Substitutions in a nanobody modelled against an archaeal DUF504 domain-containing protein

The surface that this nanobody covers on its target, an archaeal DUF504 domain-containing protein, consists mostly of β-strands and neighboring loops, with a small contribution from a helix. It mixes aliphatic and aromatic side chains with charges of both signs. All structures and changes in binding described here are computed predictions, and none has been measured.

Target sequence: MSTPRELLNRIKWSVSPSLEDVLVYYVDRGAPSDVGCVQGEVIEKLERGLFVLKGGTHIPYHRIFRIEHRGTPIYYREDKDPRAKPPRS

Starting nanobody sequence: QVQLVETGGGLVQAGGSLRLSCATSGFISSVARNGWYRQAPGKERELVASIIAGRLTDYADSVKGRFTISRDNAKNTISLEMNSLKPDDTAVYYCNIYSHYPGRESNWGQGTQVTVSS

Predicted starting complex, target first:
Amino acid sequence: MSTPRELLNRIKWSVSPSLEDVLVYYVDRGAPSDVGCVQGEVIEKLERGLFVLKGGTHIPYHRIFRIEHRGTPIYYREDKDPRAKPPRS
Amino acid sequence: QVQLVETGGGLVQAGGSLRLSCATSGFISSVARNGWYRQAPGKERELVASIIAGRLTDYADSVKGRFTISRDNAKNTISLEMNSLKPDDTAVYYCNIYSHYPGRESNWGQGTQVTVSS
């Protein structure tokens, strides 16, 4: 299974330099339901351990639990999805 | 400043149905998280339903199978279909839009009353 970093780089360098039509879902503690979501177009850099959003936010790849490209899931880790786990009290 | 207006509240008999609508006066990001919250008298505001990027839904356990959240991008509206209503669903219902980018921002409507009589 390809890693999130490998998938994003593959799209960026082979299909769309701006990561067009990509959605990235990640664990964002403190956000509603602990889920964050960004469009590929707001990703400025794909670094070794993390990706960087326009505006400077750094997000580690290991927080990514789902990636969609052109509306199709290409990466999904149900075991990391906050919505699939038992509710936290 | 984004304005949110809830409509569709009212008085309904137990077992009945209501459809809430939330209209926005501004742009909703395609990746925004849209939510419905409710607050009953003397209780804390609680999440009822949310939809992320118009695709991924989440529901409070107390409403699963009875309520459905949806988003209509063409009309810039977020809806909550409520079926099989119970007196315990009585509350003020609030629409919320949450965005992660460019900065974290949360916008709330003023609420619409839903009252379910036995």
């Amino acid at each position: 299974m390809s890693t999130p970093r490998e998938l994003l780089n593959r799209i960026k360098w082979s299909v769309s330099p701006s990561l067009e039509d990509v959605l990235v879902y990640y664990v964002d503690r403190g956000a509603p339901s602990d889920v964050g979501c960004v469009q590929g177009e707001v990703i400025e850099k794909l670094e070794r351990g993390l990706f960087v959003l326009k505006g400077g936010t750094h997000i580690p790849y290991h927080r990514i639990f789902r990636i969609e490209h052109r509306g199709t899931p290409i990466y999904y880790r149900e075991d990391k999805d906050p919505r699939a786990k038992p509710p936290r009290s | 400043q984004v304005q949110l207006v809830e409509t569709g509240g009212g008085l309904v008999q137990a077992g009945g149905s209501l459809r809430l609508s939330c209209a926005t006066s501004g742009f909703i990001s395609s990746v925004a998280r849209n939510g419905w919250y409710r607050q009953a008298p003397g209780k804390e505001r609680e999440l009822v339903a949310s939809i992320i990027a118009g695709r991924l839904t989440d529901y409070a356990d107390s409403v699963k199978g009875r309520f459905t959240i949806s988003r209509d991008n063409a009309k810039n509206t977020i809806s909550l279909e409520m079926n099989s209503l119970k007196p315990d669903d009585t509350a003020v219902y609030y629409c919320n839009i949450y965005s992660h980018y460019p900065g974290r921002e949360s916008n709330w409507g003023q609420g619409t009353q839903v009252t379910v009589s036995s």

Numbering is sequential along each chain, without an antibody numbering scheme. At the outset, the nanobody's CDR1 lies against target P32, S33, C37 and Q39. CDR2 reaches target Y25, V35, R66, E68 and R83, while CDR3 extends from target D28 and A31 across G36 to V42 and K54. Every substitution is in the nanobody, and each trial is built on and compared with the best design so far, called the reference.

In trial 1, R33W/L56W is predicted to boost binding and becomes the reference. In CDR1, W33 keeps the arginine's contact with target P32 and a hydrogen bond to target S33, but loses the bond to the P32 backbone. In CDR2, W56 remains against target Y25 and exchanges the leucine's contacts with target R66 and R83 for F65 and D81. Broad indole rings may cover these patches better, although the two contributions cannot be separated.

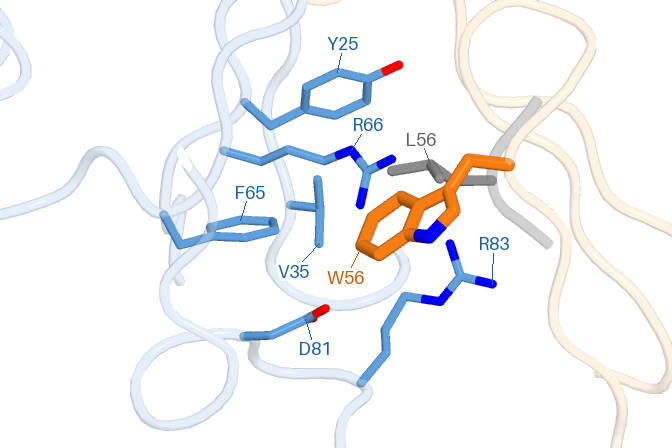
L56W near target Y25, F65, R66, D81 and R83, with the old side chain gray, the new one orange and target residues blue. Each close-up shows one of several predicted models, with close polar atoms joined by dashes; some don't hold up in repeat predictions, and the text doesn't count them.

Trial 2 makes the CDR3 substitution Y98W, which is predicted to diminish binding sharply. Nanobody Y98 rests on A31 and P32 in a target loop, whereas the tryptophan variant cannot be placed reliably on the target. The larger ring may not fit against this loop. The reference keeps Y98.

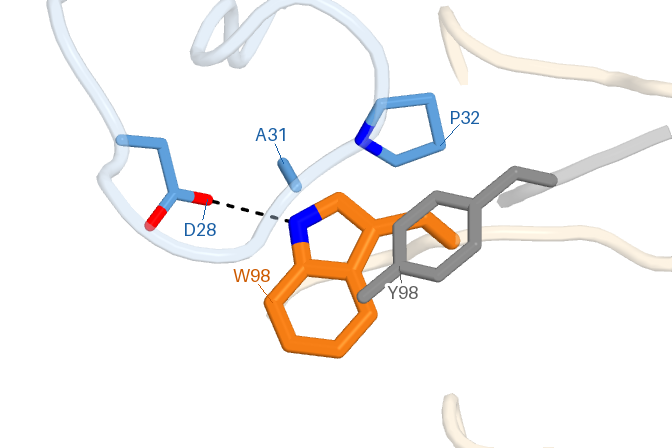
Y98W beside target D28, A31 and P32.

R55K/Y98N, in trial 3, is also predicted to diminish binding greatly and is discarded. In the reference, R55 of CDR2 forms a salt bridge with target E68. Lysine retains the charge with less reach, while asparagine at 98 removes the ring that covers target A31 and P32. The modelled complex is too uncertain to show which change matters.

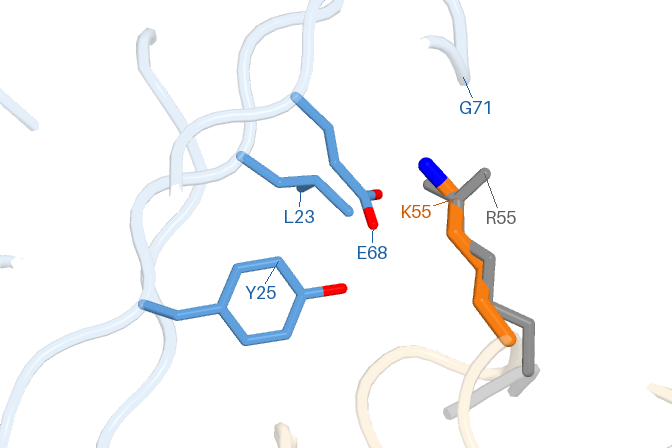
R55K, laid onto the earlier design's pose, near target L23, Y25 and E68.

Trial 4 introduces V31E/Y101F/R104W, which is predicted to diminish binding severely and is not kept. Nanobody V31 lies against target L23, C37 and Q39, a partly nonpolar setting for a new carboxylate. Nanobody Y101 contacts target V42 and K54 and hydrogen-bonds to the K54 backbone, and R104 pairs with target D28. Phenylalanine lacks the hydroxyl and tryptophan lacks the charge, so any of the three could be responsible. No dependable arrangement of the complex emerges.

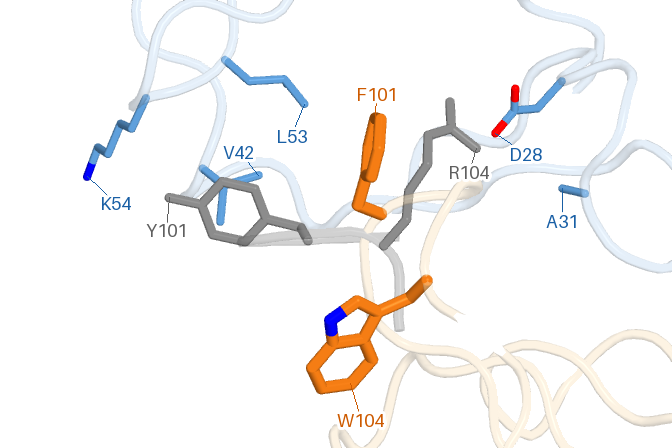
Y101F and R104W, laid onto the earlier design's pose, near target D28, A31, V42, L53 and K54.

In trial 5, H100K in CDR3 is predicted to diminish binding strongly, leaving the reference unchanged. The histidine lies against target D28 and G36, with hydrogen bonds to D28 and the backbone of target V35. Although lysine might seem a natural partner for the aspartate, the variant's placement is uncertain. A flat ring probably suits the strand surface at the glycine better than a flexible, charged chain.

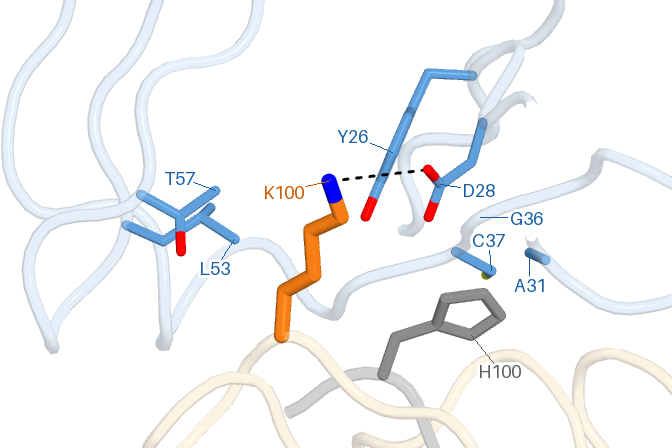
H100K among target Y26, D28, A31, G36 and C37.

S50W, the CDR2 substitution of trial 6, is predicted to diminish binding markedly and is dropped. The serine only grazes target S33 and R83, and with tryptophan there is no trustworthy model of the complex. A lightly contacting position may still lack room for a bulky ring.

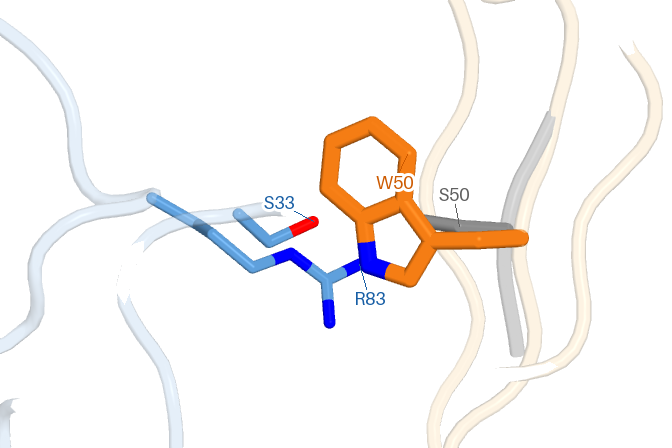
S50W, laid onto the earlier design's pose, near target S33 and R83.

Trial 7 combines S99R/H100F/Y101W in CDR3, which is predicted to boost binding and is carried forward. F100 gives up the histidine's hydrogen bonds but spreads over target V35, G36 and C37. W101 preserves the tyrosine's contacts, including the bond to the target K54 backbone, and adds target L53. Position 99 makes no persistent contact before or after, and nanobody W33 loses its bond to target S33. Wider nonpolar coverage plausibly outweighs the lost bonds, but no single substitution can be credited.

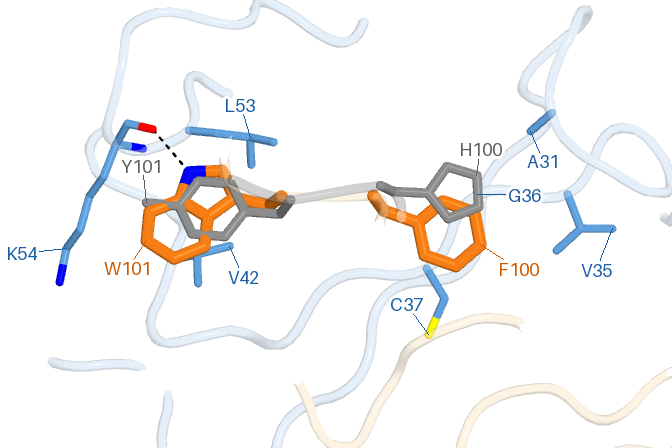
H100F and Y101W with target V35, G36, C37, V42, L53 and K54.

In trial 8, F100W is predicted to boost binding further, giving a new reference. Tryptophan covers the same stretch of target strand, V35 to C37, and restores a hydrogen bond to the V35 backbone. It appears to combine the nonpolar face of phenylalanine with a ring NH like that of histidine. Elsewhere, nanobody V31 gains contact with target V38, and nanobody S50 hydrogen-bonds to target R83.

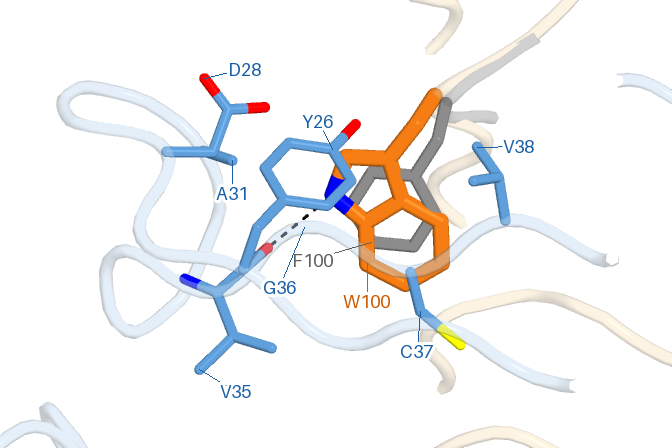
F100W alongside target D28, V35, G36, C37 and V38.

I52M/R104K, in trial 9, is predicted to diminish binding substantially and is set aside. In CDR2, M52 keeps the isoleucine's contacts with target Y25, V35 and R83 but loses C37, while K104 still forms a salt bridge with target D28. Nanobody S50 loses its bond to target R83, and nanobody R55 approaches the like-charged target R66. These modest shifts do not readily explain so large an effect.

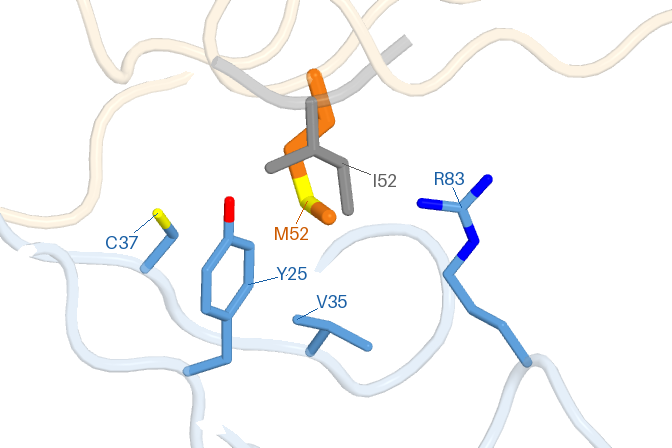
I52M near target Y25, V35, C37 and R83.

Trial 10 makes the CDR2 substitution A53V, which is predicted to boost binding and enters the reference. Alanine only brushes target L23 and Y25, whereas valine settles against target Y25 and C37, probably filling a small nonpolar gap. Nanobody W33 also regains its bond to target S33. The predicted gain comes despite nanobody R55 moving close to target R66 and despite lost contacts from nanobody S50, I52 and W56 to target R83, C37 and F65, respectively.

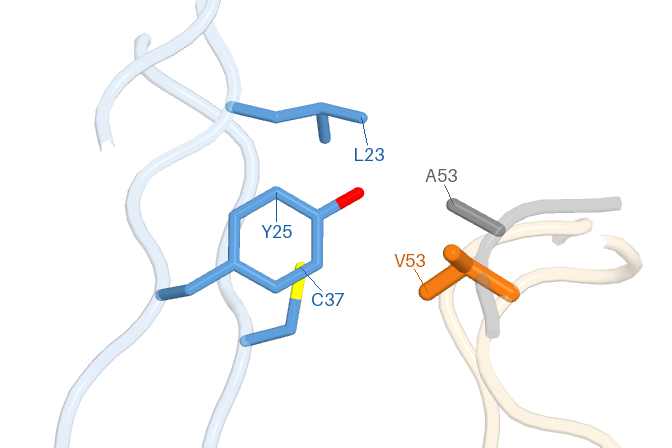
A53V beside target L23, Y25 and C37.

In trial 11, V31I in CDR1 is predicted to leave binding essentially unchanged, so the reference retains valine. Isoleucine touches target L23, C37 and Q39 as valine does but loses V38, and nanobody W56 gains a hydrogen bond to target Y25. The site seems to accept either branched side chain without rewarding the extra carbon.

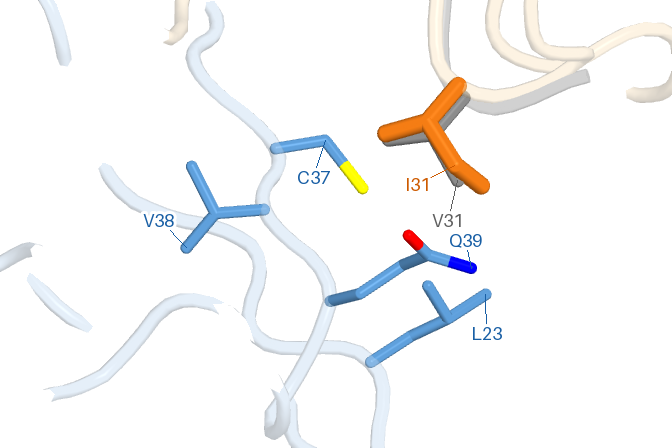
V31I with target L23, C37, V38 and Q39.

Trial 12 applies I52M/V53D/W100Y, which is predicted to diminish binding greatly and is not adopted. Methionine replaces the branched side chain against target V35 and R83, aspartate brings charge to the patch at target Y25 and C37, and tyrosine reshapes the ring over target G36. Burying the aspartate could be costly, but the complex is too poorly defined to assign a cause.

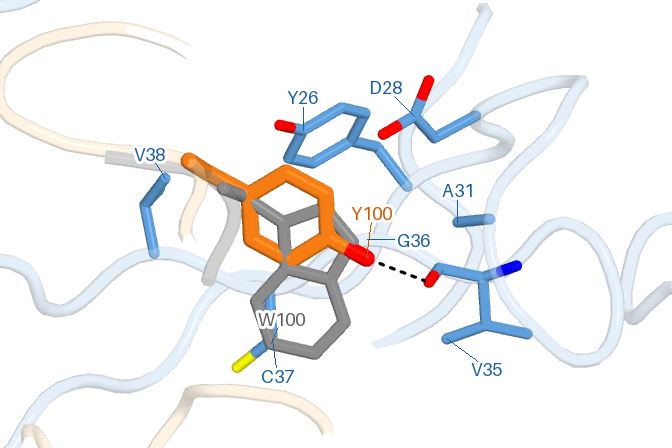
W100Y near target Y26, D28, V35, G36 and C37.

W56L/W100F, in trial 13, is predicted to diminish binding, and both tryptophans stay in the reference. L56 still meets target Y25 but touches R66 in place of R83. F100 loses both the contact and the backbone hydrogen bond with target V35, and nanobody V53 shifts from target Y25 and C37 to L23. The result agrees with trial 8 at position 100, leaving the separate role of W56 unresolved.

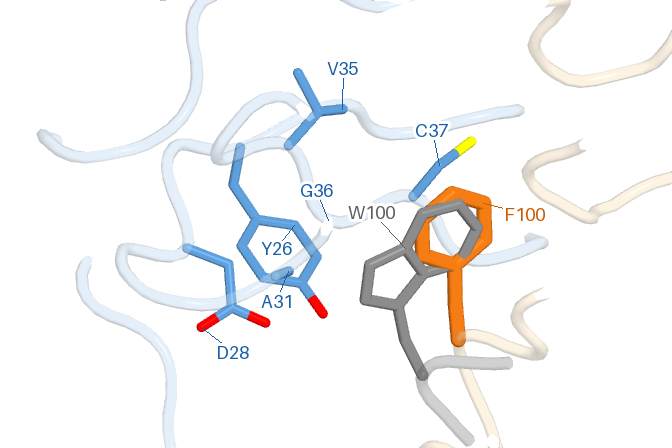
W100F near target D28, A31, V35, G36 and C37.

In trial 14, R55N is predicted to diminish binding, so arginine is retained. The short, neutral asparagine makes no lasting contact, removing both the salt bridge to target E68 and the close approach to target R66. Nanobody W56 also loses contact with target R83, while S50 regains its bond there. The salt bridge appears to be worth more than the nearby repulsion costs.

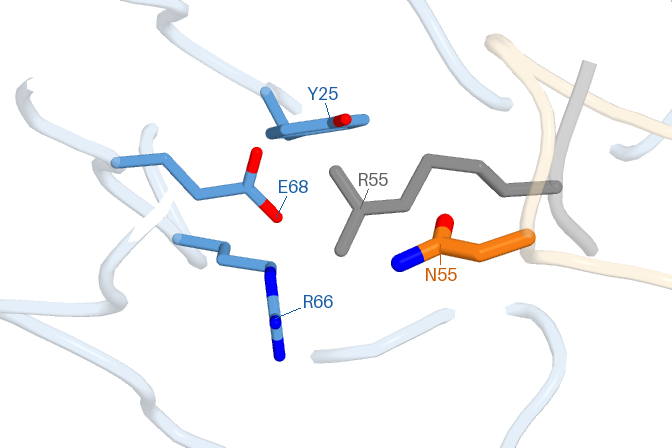
R55N near target Y25, R66 and E68.

Trial 15 pairs V53Y/R55H, which is predicted to diminish binding sharply and is discarded. Y53 touches target L23 instead of Y25 and C37, and H55 reduces the salt bridge with target E68 to a hydrogen bond. Nanobody I52 and W56 shift their contacts, and W33 loses its bond to target S33. Tyrosine may be too large for the space valine fills, compounding the loss of charge pairing.

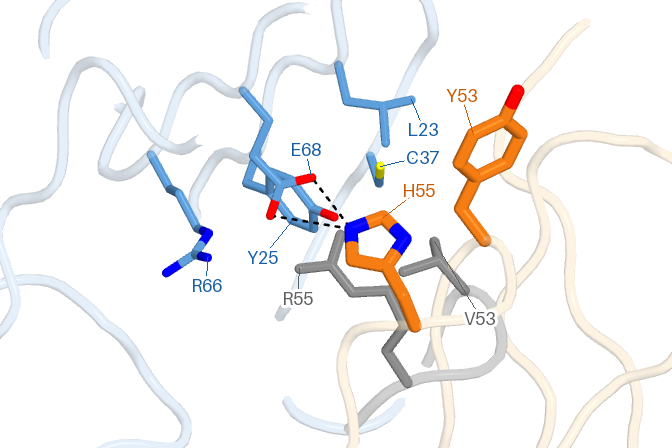
V53Y and R55H with target L23, Y25, C37, R66 and E68.

In trial 16, I52E/Y98E is predicted to diminish binding severely and is not kept. Carboxylates replace the isoleucine against target V35 and R83 and the tyrosine against target A31 and P32, and no reliable complex results. Any attraction to target R83 probably fails to compensate for placing charge on mostly nonpolar surfaces.

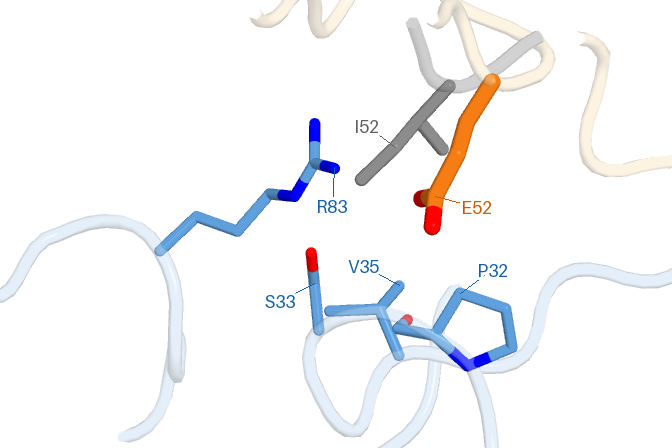
I52E near target P32, S33, V35 and R83.

Y98L, in trial 17, is predicted to diminish binding, and the reference stands. Leucine keeps contact with target P32 but loses A31, which nanobody R104 now touches, and nanobody W101 no longer rests against target K54. Together with trial 2, this suggests that the loop matches the size and flat shape of tyrosine, and that hydrophobicity alone is insufficient.

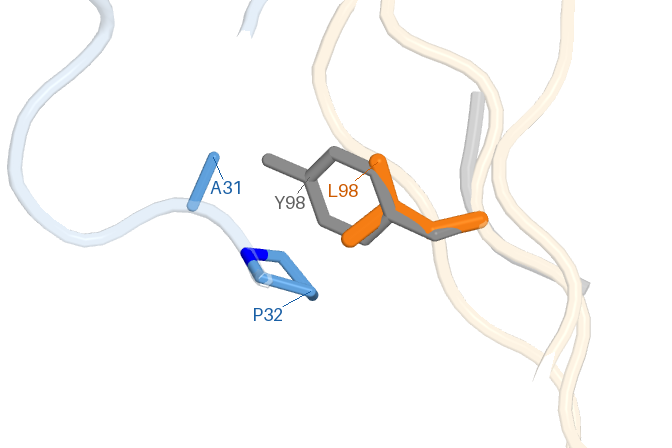
Y98L beside target A31 and P32.

The best design overall is the reference from trial 10, which differs from the start by R33W/A53V/L56W/S99R/H100W/Y101W. Its interface is modelled with confidence, and it is predicted to bind far better than the starting nanobody.

Final nanobody sequence: QVQLVETGGGLVQAGGSLRLSCATSGFISSVAWNGWYRQAPGKERELVASIIVGRWTDYADSVKGRFTISRDNAKNTISLEMNSLKPDDTAVYYCNIYRWWPGRESNWGQGTQVTVSS

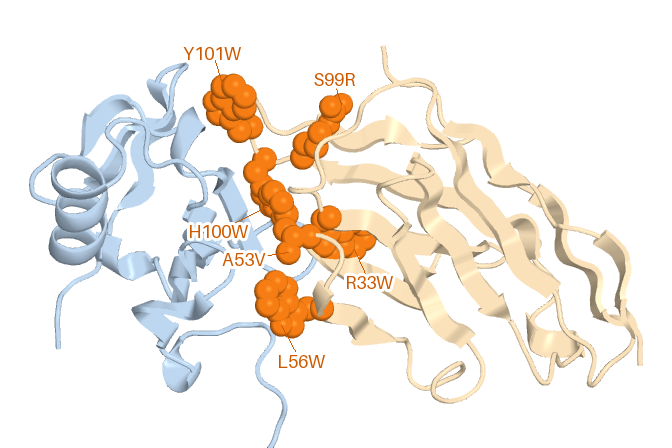
The whole final complex, with the target pale blue, the nanobody pale orange and side chains that differ from the start shown as orange spheres.

Against this target, the predictions favor aromatic and compact nonpolar side chains over the strands, supported by salt bridges. The clearest single gains come from tryptophan at nanobody position 100, covering target V35 to C37 and hydrogen-bonding to the backbone, and valine at 53, against target Y25 and C37. Position 98 favors tyrosine on target A31 and P32, and position 55 favors arginine facing target E68. Position 31 accepts valine or isoleucine near target L23, C37 and Q39.

Tryptophans at nanobody positions 33, 56 and 101 cover target P32, Y25 and the V42/L53/K54 patch, respectively, but their support comes only from combined substitutions. Likewise, isoleucine at 52, on target V35, and arginine at 104, paired with target D28, are best retained, though neither is changed alone. The predictions disfavor tryptophan at 50 or 98, leucine at 98, lysine at 100 and removal of the charge at 55. With less certainty, they also argue against a large ring at 53 and acidic side chains at the largely nonpolar contacts made by positions 31, 52, 53 and 98.